Side-chain changes in a minibinder for an acyltransferase

A tryptophan on a loop is the landmark of this binding site on an acyltransferase from Candidatus Pacearchaeota. The binder is a helical miniprotein of 76 residues. All structures and effects described here are computed predictions, judged at the interface, and none is measured.

The target, possibly one domain of the enzyme: MRNFPGNLGLWLRYHLLKKSFKKIGNNVLIWQGIRIKHIDKIEVGDNAQLGYDNHYQASGGLKIGKNTLIGPNVNIWTINHIYSQKNKPITEQGNEKKEVKIGDNCWITSMCFILPGASIPNGCVILPNSVVGVMKIPPNSVISGNPAKIICSRLSLGKFKKYDK

The starting binder: MTKDERAFKAALVDAFQIEMRVLARAGYSPEELERQKDDTRRFYREILAPFDMADFEEVLKEKGVDPEGFKRFLAQ

Predicted starting complex, target first:
Amino acid sequence: MRNFPGNLGLWLRYHLLKKSFKKIGNNVLIWQGIRIKHIDKIEVGDNAQLGYDNHYQASGGLKIGKNTLIGPNVNIWTINHIYSQKNKPITEQGNEKKEVKIGDNCWITSMCFILPGASIPNGCVILPNSVVGVMKIPPNSVISGNPAKIICSRLSLGKFKKYDK
Amino acid sequence: MTKDERAFKAALVDAFQIEMRVLARAGYSPEELERQKDDTRRFYREILAPFDMADFEEVLKEKGVDPEGFKRFLAQ
């Protein structure tokens, strides 16, 4: 089921998984090869697309806005191991959960890694191979790099003006 | 080309260089590697479609990427 390709695979994954999400909108495309932990803590808005071979570790909560396109090979993590207690092994210190929020009309492109606590507002484009952690991001930003930096407003680019209409 | 358009194109070239290095080292099967390359081609064709390729070629040259090699990659 997870790896079944084509439109039939998309239909099967949506209908078999939709009740497992905390909240899921209409017309959500769930591509093949996706691995999800704690799907019951994920909210997905209408018309979102979850690209193939993605990995979602959502124990800290994950919100994905409507009309957001998540490309392939994207990793979204909402937990970190705690390591600050000097008298305990790291494996015994537990973990810290930080919700990830991705707004409406975003495009998270291939091979991005979204770190615990990241908050990506509406209208952002994250360029390939970016690593996005906790940072202040204006709406409608183009973001790239490891660590991620704000490149420009997408509204200053002619291409993205076409998408907004 | 505006300042923001140049910065955007520079970031696209940086992302391309990183992606090609990742694909070269990832250990994909030949079929998986070609699928990943096709996704990369599709992305760059789409994101570059509204822009003049000559402007993008200028930025490729500035960052040490052979524009003819890039165009051949996209054409495959």

The binder's first helix runs past target Ser156, Ile151, Leu127 and Asn129, while its second faces target Tyr52, Asn73 and that tryptophan, Trp107. Each round alters the running best, initially the starting binder, and changes carry forward only if the variant improves on it.

Relative to the running best, Leu12Phe/Arg35Lys is predicted to weaken the association greatly. Beforehand, binder Leu12 rests against target Leu127, and binder Arg35 lies against target Tyr52 and forms a salt bridge with Asp53. The variant cannot be placed reliably on the target, so its contacts explain nothing, and this round cannot divide the blame.

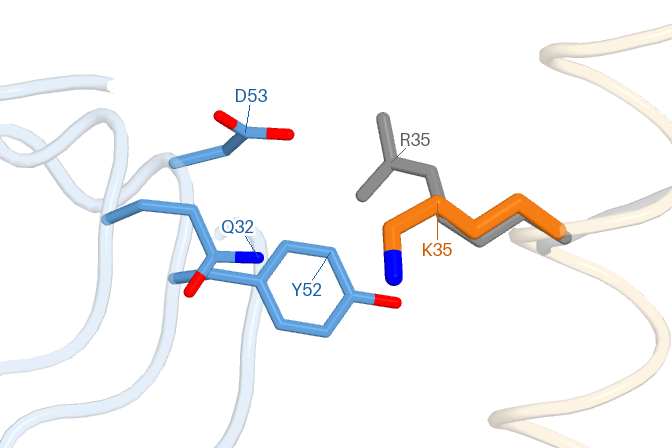
Arg35Lys, laid onto the earlier pose, with the old side chain in gray, the new one in orange, and target Gln32, Tyr52 and Asp53 in blue. In every panel, a dashed line is a polar contact in that particular model; the discussion ignores those that don't recur across predictions.

If Ile47Val/Ala54Glu is introduced, the computed verdict for binding is essentially no change. In the second helix, Ile47 touches target Trp107, whereas the smaller valine touches target Phe160, and the backbone of binder Pro50 gains a hydrogen bond to target Lys159. Position 54, in the third helix, has no lasting contact either way. Gains and losses may cancel, and neither change is kept.

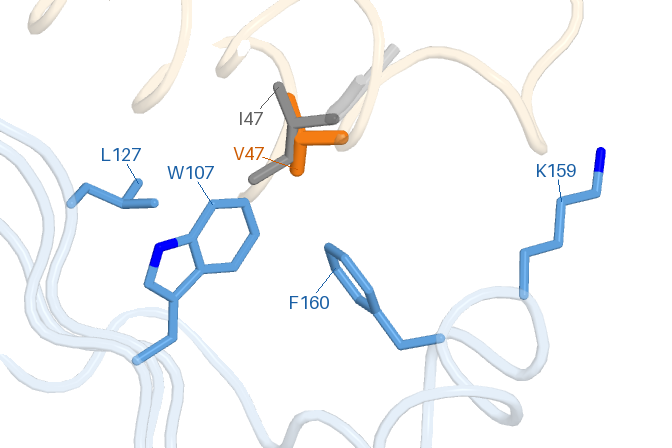
Ile47Val with target Trp107, Leu127, Lys159 and Phe160.

Introduced into this binder, Ile47Tyr is a large setback for predicted binding. Tyrosine retains the contact with target Trp107 and adds Phe160, so the contacts alone do not explain the loss. Since valine was tolerated, a rigid ring with a polar tip may fit here less well than a compact aliphatic group.

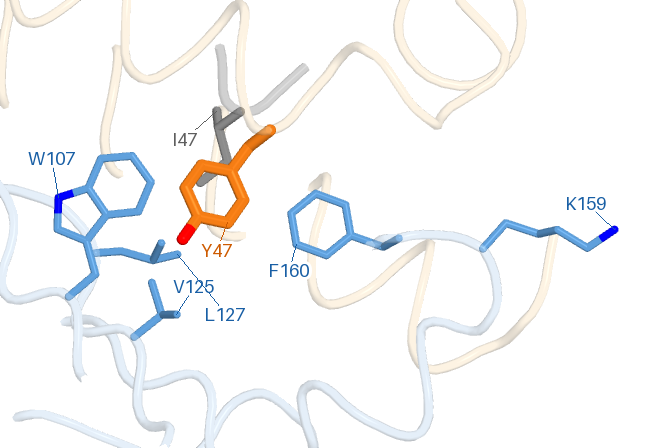
Ile47Tyr with target Trp107, Val125, Leu127 and Phe160.

After Ala7Gln, the binder is expected to bind much as before. Alanine at this first-helix position only grazes target Ile151, and glutamine does the same. The longer side chain apparently finds no partner for its amide, and alanine stays.

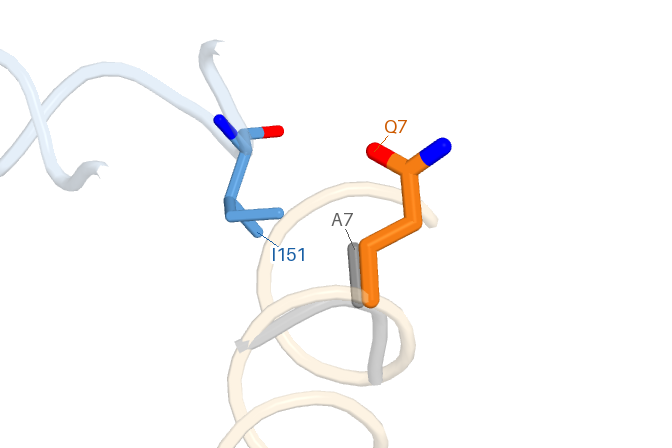
Ala7Gln beside target Ile151.

The Asp4Pro variant is predicted to show weaker binding than the running best. Near the start of the first helix, Asp4 sits against target Cys152 and Ser156 and hydrogen-bonds to the serine. Proline still touches Ser156 but loses Cys152, and its side chain cannot form the hydrogen bond. These losses plausibly loosen this end of the helix.

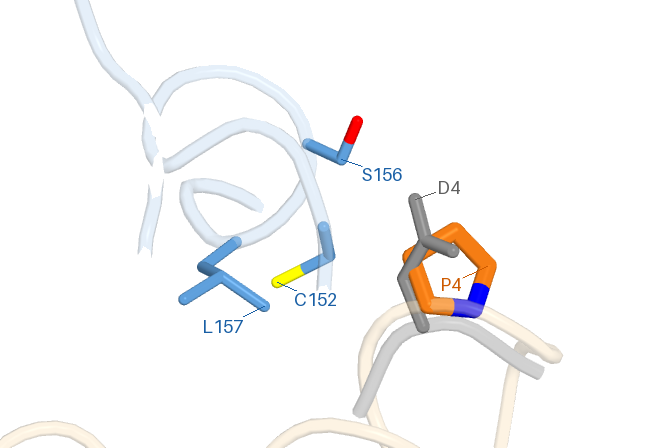
Asp4Pro with target Cys152, Ser156 and Leu157.

Of the two, the running best and the Gln36Arg variant, the better predicted binder is the variant. Both glutamine and arginine hydrogen-bond from the second helix to target Asn73, and elsewhere binder Glu19 gains a hydrogen bond to target Asn129. Arginine's longer reach may let the binder settle more favorably against these polar loops. Gln36Arg is carried forward.

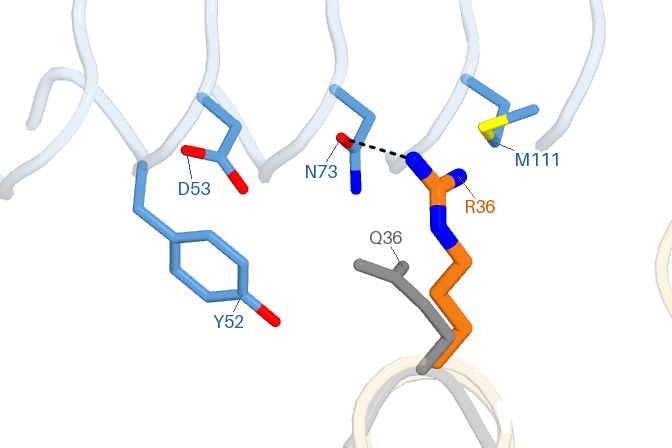
Gln36Arg with target Tyr52, Asp53, Asn73 and Met111.

Relative to this new running best, Glu19Thr strengthens the modelled association. Threonine preserves the hydrogen bond from the first helix to target Asn129 with a shorter, uncharged side chain. On the second helix, Arg36 now nestles against target Asn73, Asp39 meets target Pro72, and Arg42 hydrogen-bonds to target Tyr52. Removing a long, charged group may allow a closer approach. Glu19Thr is kept too.

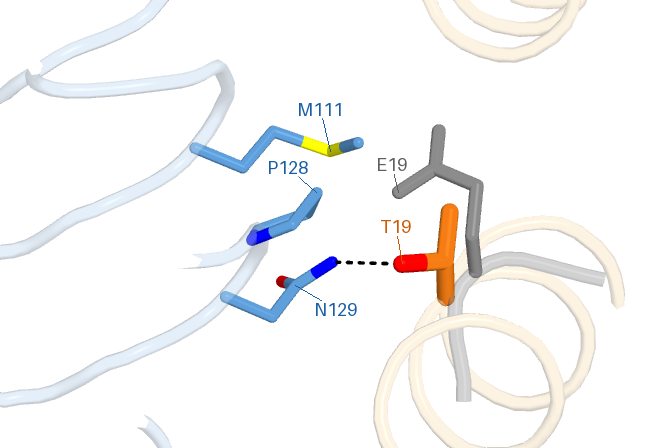
Glu19Thr with target Met111, Pro128 and Asn129.

If Arg36Ala/Phe43His is introduced, the predicted verdict is severe impairment. Alanine gives up arginine's hold on target Asn73 and only brushes Met111. Further along the second helix, Phe43 lay against target Trp107, Thr109 and Pro128. Histidine keeps Thr109 but trades the others for Pro72 and Ser110, hydrogen-bonding to the serine. Binder Arg42 also loses its bond to target Tyr52. Losing either the polar anchor or the hydrophobic ring could be costly, and this round cannot separate them.

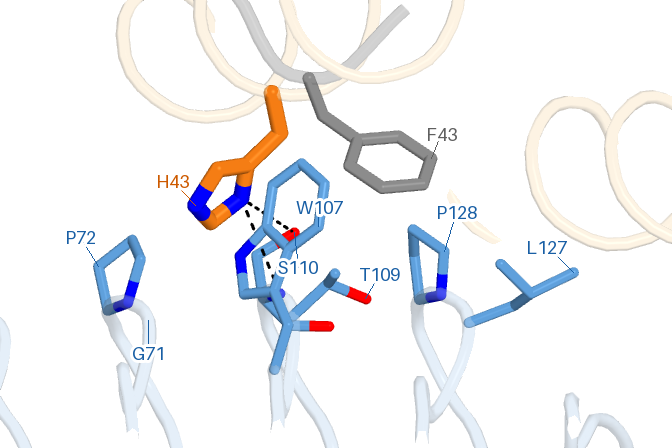
Phe43His with target Pro72, Trp107, Thr109, Ser110 and Pro128.

Introduced alone, Leu12Phe is a major setback for computed binding. Leucine fits against target Leu127, while the larger phenylalanine hardly meets it. Binder Arg42 and Glu46 lose target Tyr52 and Trp107 respectively, although binder Arg35 regains its salt bridge to target Asp53. The ring probably disturbs how the helices sit, and it may account for much of the first round's loss.

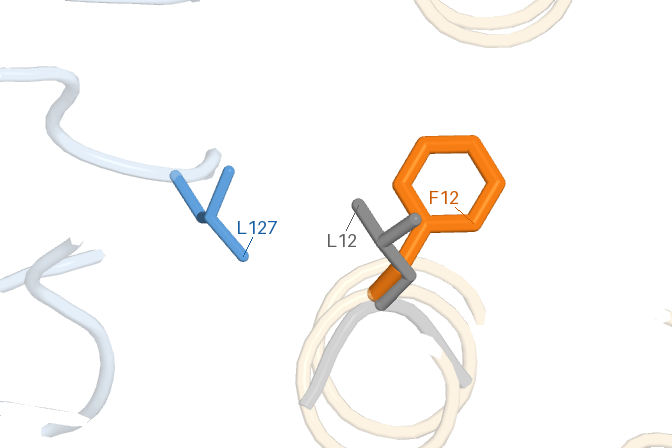
Leu12Phe beside target Leu127.

After Ala7Leu, the binder likely binds as before, according to the prediction. Leucine merely skims target Ile151, as alanine does, and binder Arg42 loses its bond to target Tyr52 without evident cost. Neither a polar nor a hydrophobic extension has helped, suggesting that position 7 lies at the rim of the interface. Alanine remains.

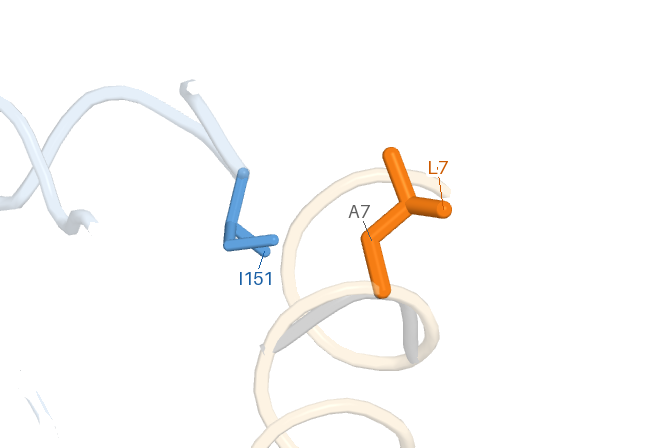
Ala7Leu beside target Ile151.

The Asp39Met variant is expected to bind more weakly than the running best. Methionine keeps this second-helix position in touch with target Pro72 but lacks aspartate's hydrogen bond to Tyr52. Binder Arg42 also loses that tyrosine, and binder Glu32 comes near the like charge of target Asp53. A new contact between binder Phe8 and target Leu127 does not compensate. The tyrosine hydroxyl seems to favor a good acceptor at position 39.

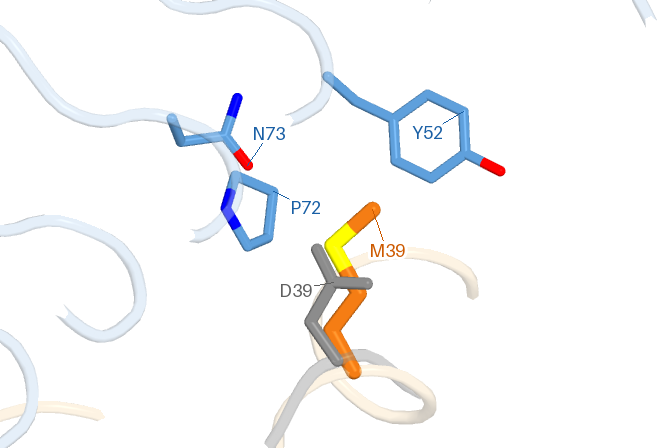
Asp39Met with target Tyr52, Pro72 and Asn73.

Between the running best and the Ile18Ser/Val22Thr variant, the prediction favors the variant. These positions lie a turn apart on the first helix. Ile18 leaned on target Asn129, and Val22 scarcely reached it. Ser18 now hydrogen-bonds to that asparagine, with backbone bonding as well, while Thr22 also bonds to it and rests against target Met111. Binder Thr19 gives up its own bond to Asn129. Small hydroxyl groups plausibly suit the amide better than hydrocarbons do, though neither change can be credited alone. Both carry forward.

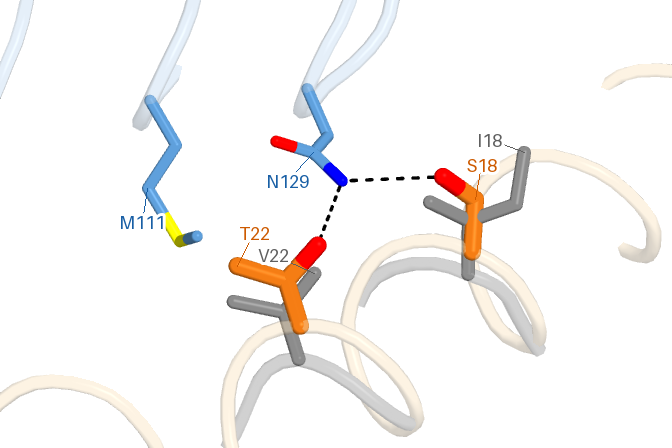
Ile18Ser and Val22Thr with target Met111 and Asn129.

Relative to the running best, Phe8Val/Leu12His sharply weakens the predicted association. On the first helix, Phe8 spans target Val142, Leu157 and Phe160, of which valine reaches only Leu157. His12 maintains leucine's contact with target Leu127 and adds a hydrogen bond to Tyr163, while binder Glu46 loses target Trp107. Poorer coverage of a hydrophobic patch, a polar ring within it, or both could be responsible.

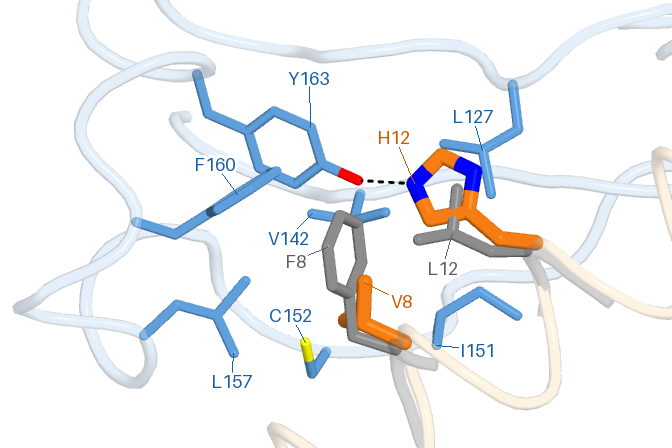
Phe8Val and Leu12His with target Leu127, Val142, Leu157, Phe160 and Tyr163.

If Ile47Trp is introduced, the computed verdict is impairment. In the running best, Ile47 touches target Trp107 and Phe160, and tryptophan keeps both and adds Tyr163. As with tyrosine, wider contact brings no benefit. Aromatic rings may fit awkwardly here, but size alone seems insufficient as a reason, since the smaller tyrosine cost more in an earlier background.

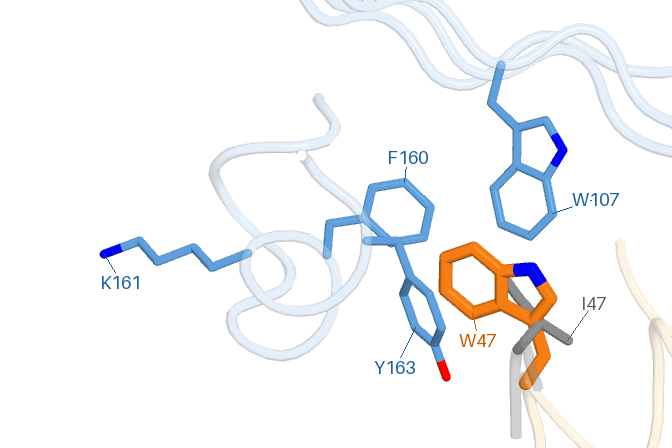
Ile47Trp with target Trp107, Phe160, Lys161 and Tyr163.

Introduced into this binder, Thr19His/Pro50Gln is a large setback for modelled binding. Thr19 only lightly meets target Met111, Pro128 and Asn129, whereas histidine presses against Met111 and Asn129. In the loop after the second helix, Pro50 rested on target Lys159, and glutamine instead touches Phe160 and hydrogen-bonds to Tyr163. These contacts do not explain the loss. Histidine may crowd the interface, or the loop may miss proline's rigidity, and neither change is kept.

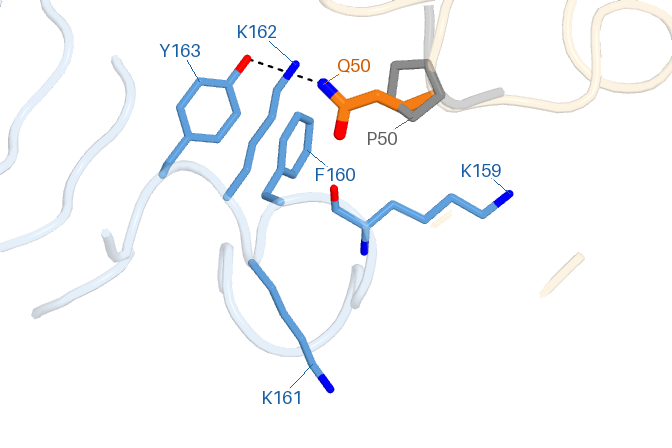
Pro50Gln with target Lys159, Phe160 and Tyr163.

The best design of the series carries Ile18Ser/Glu19Thr/Val22Thr/Gln36Arg. It is predicted to bind far better than the starting binder, and its interface is modelled with confidence.

Its sequence: MTKDERAFKAALVDAFQSTMRTLARAGYSPEELERRKDDTRRFYREILAPFDMADFEEVLKEKGVDPEGFKRFLAQ

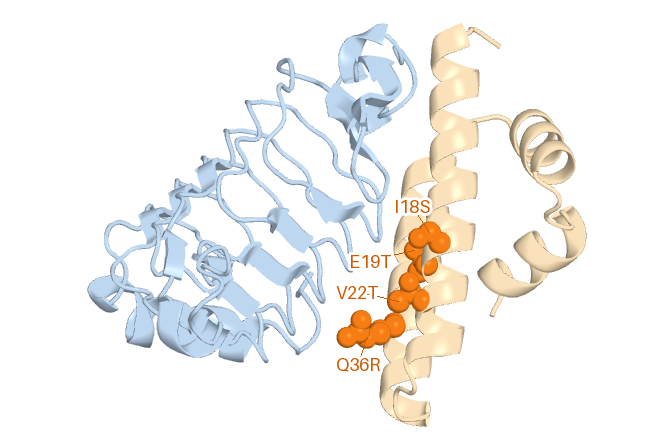
The whole final complex, with the target in pale blue, the binder in pale orange, and the side chains that differ from the start as orange spheres.

The predictions favor a binder that pairs well-fitted hydrophobic side chains with polar partners for the target's loops. Binder Phe8 covers target Val142, Leu157 and Phe160, binder Leu12 meets target Leu127, and binder Phe43 lies against target Trp107, Thr109 and Pro128, although both phenylalanines were changed only in combinations. Binder position 47 suits a compact aliphatic residue near target Trp107 and Phe160.

On the polar side, they favor small hydroxyl side chains at binder positions 18, 19 and 22 around target Asn129, arginine at 36 for target Asn73, and aspartates at 4 and 39 for target Ser156 and Tyr52. Enlarging binder position 7 offers no predicted gain. They argue against aromatic rings at binder positions 12 and 47, against trading either aspartate for a nonpolar residue, and against combining histidine at 19 with glutamine at 50.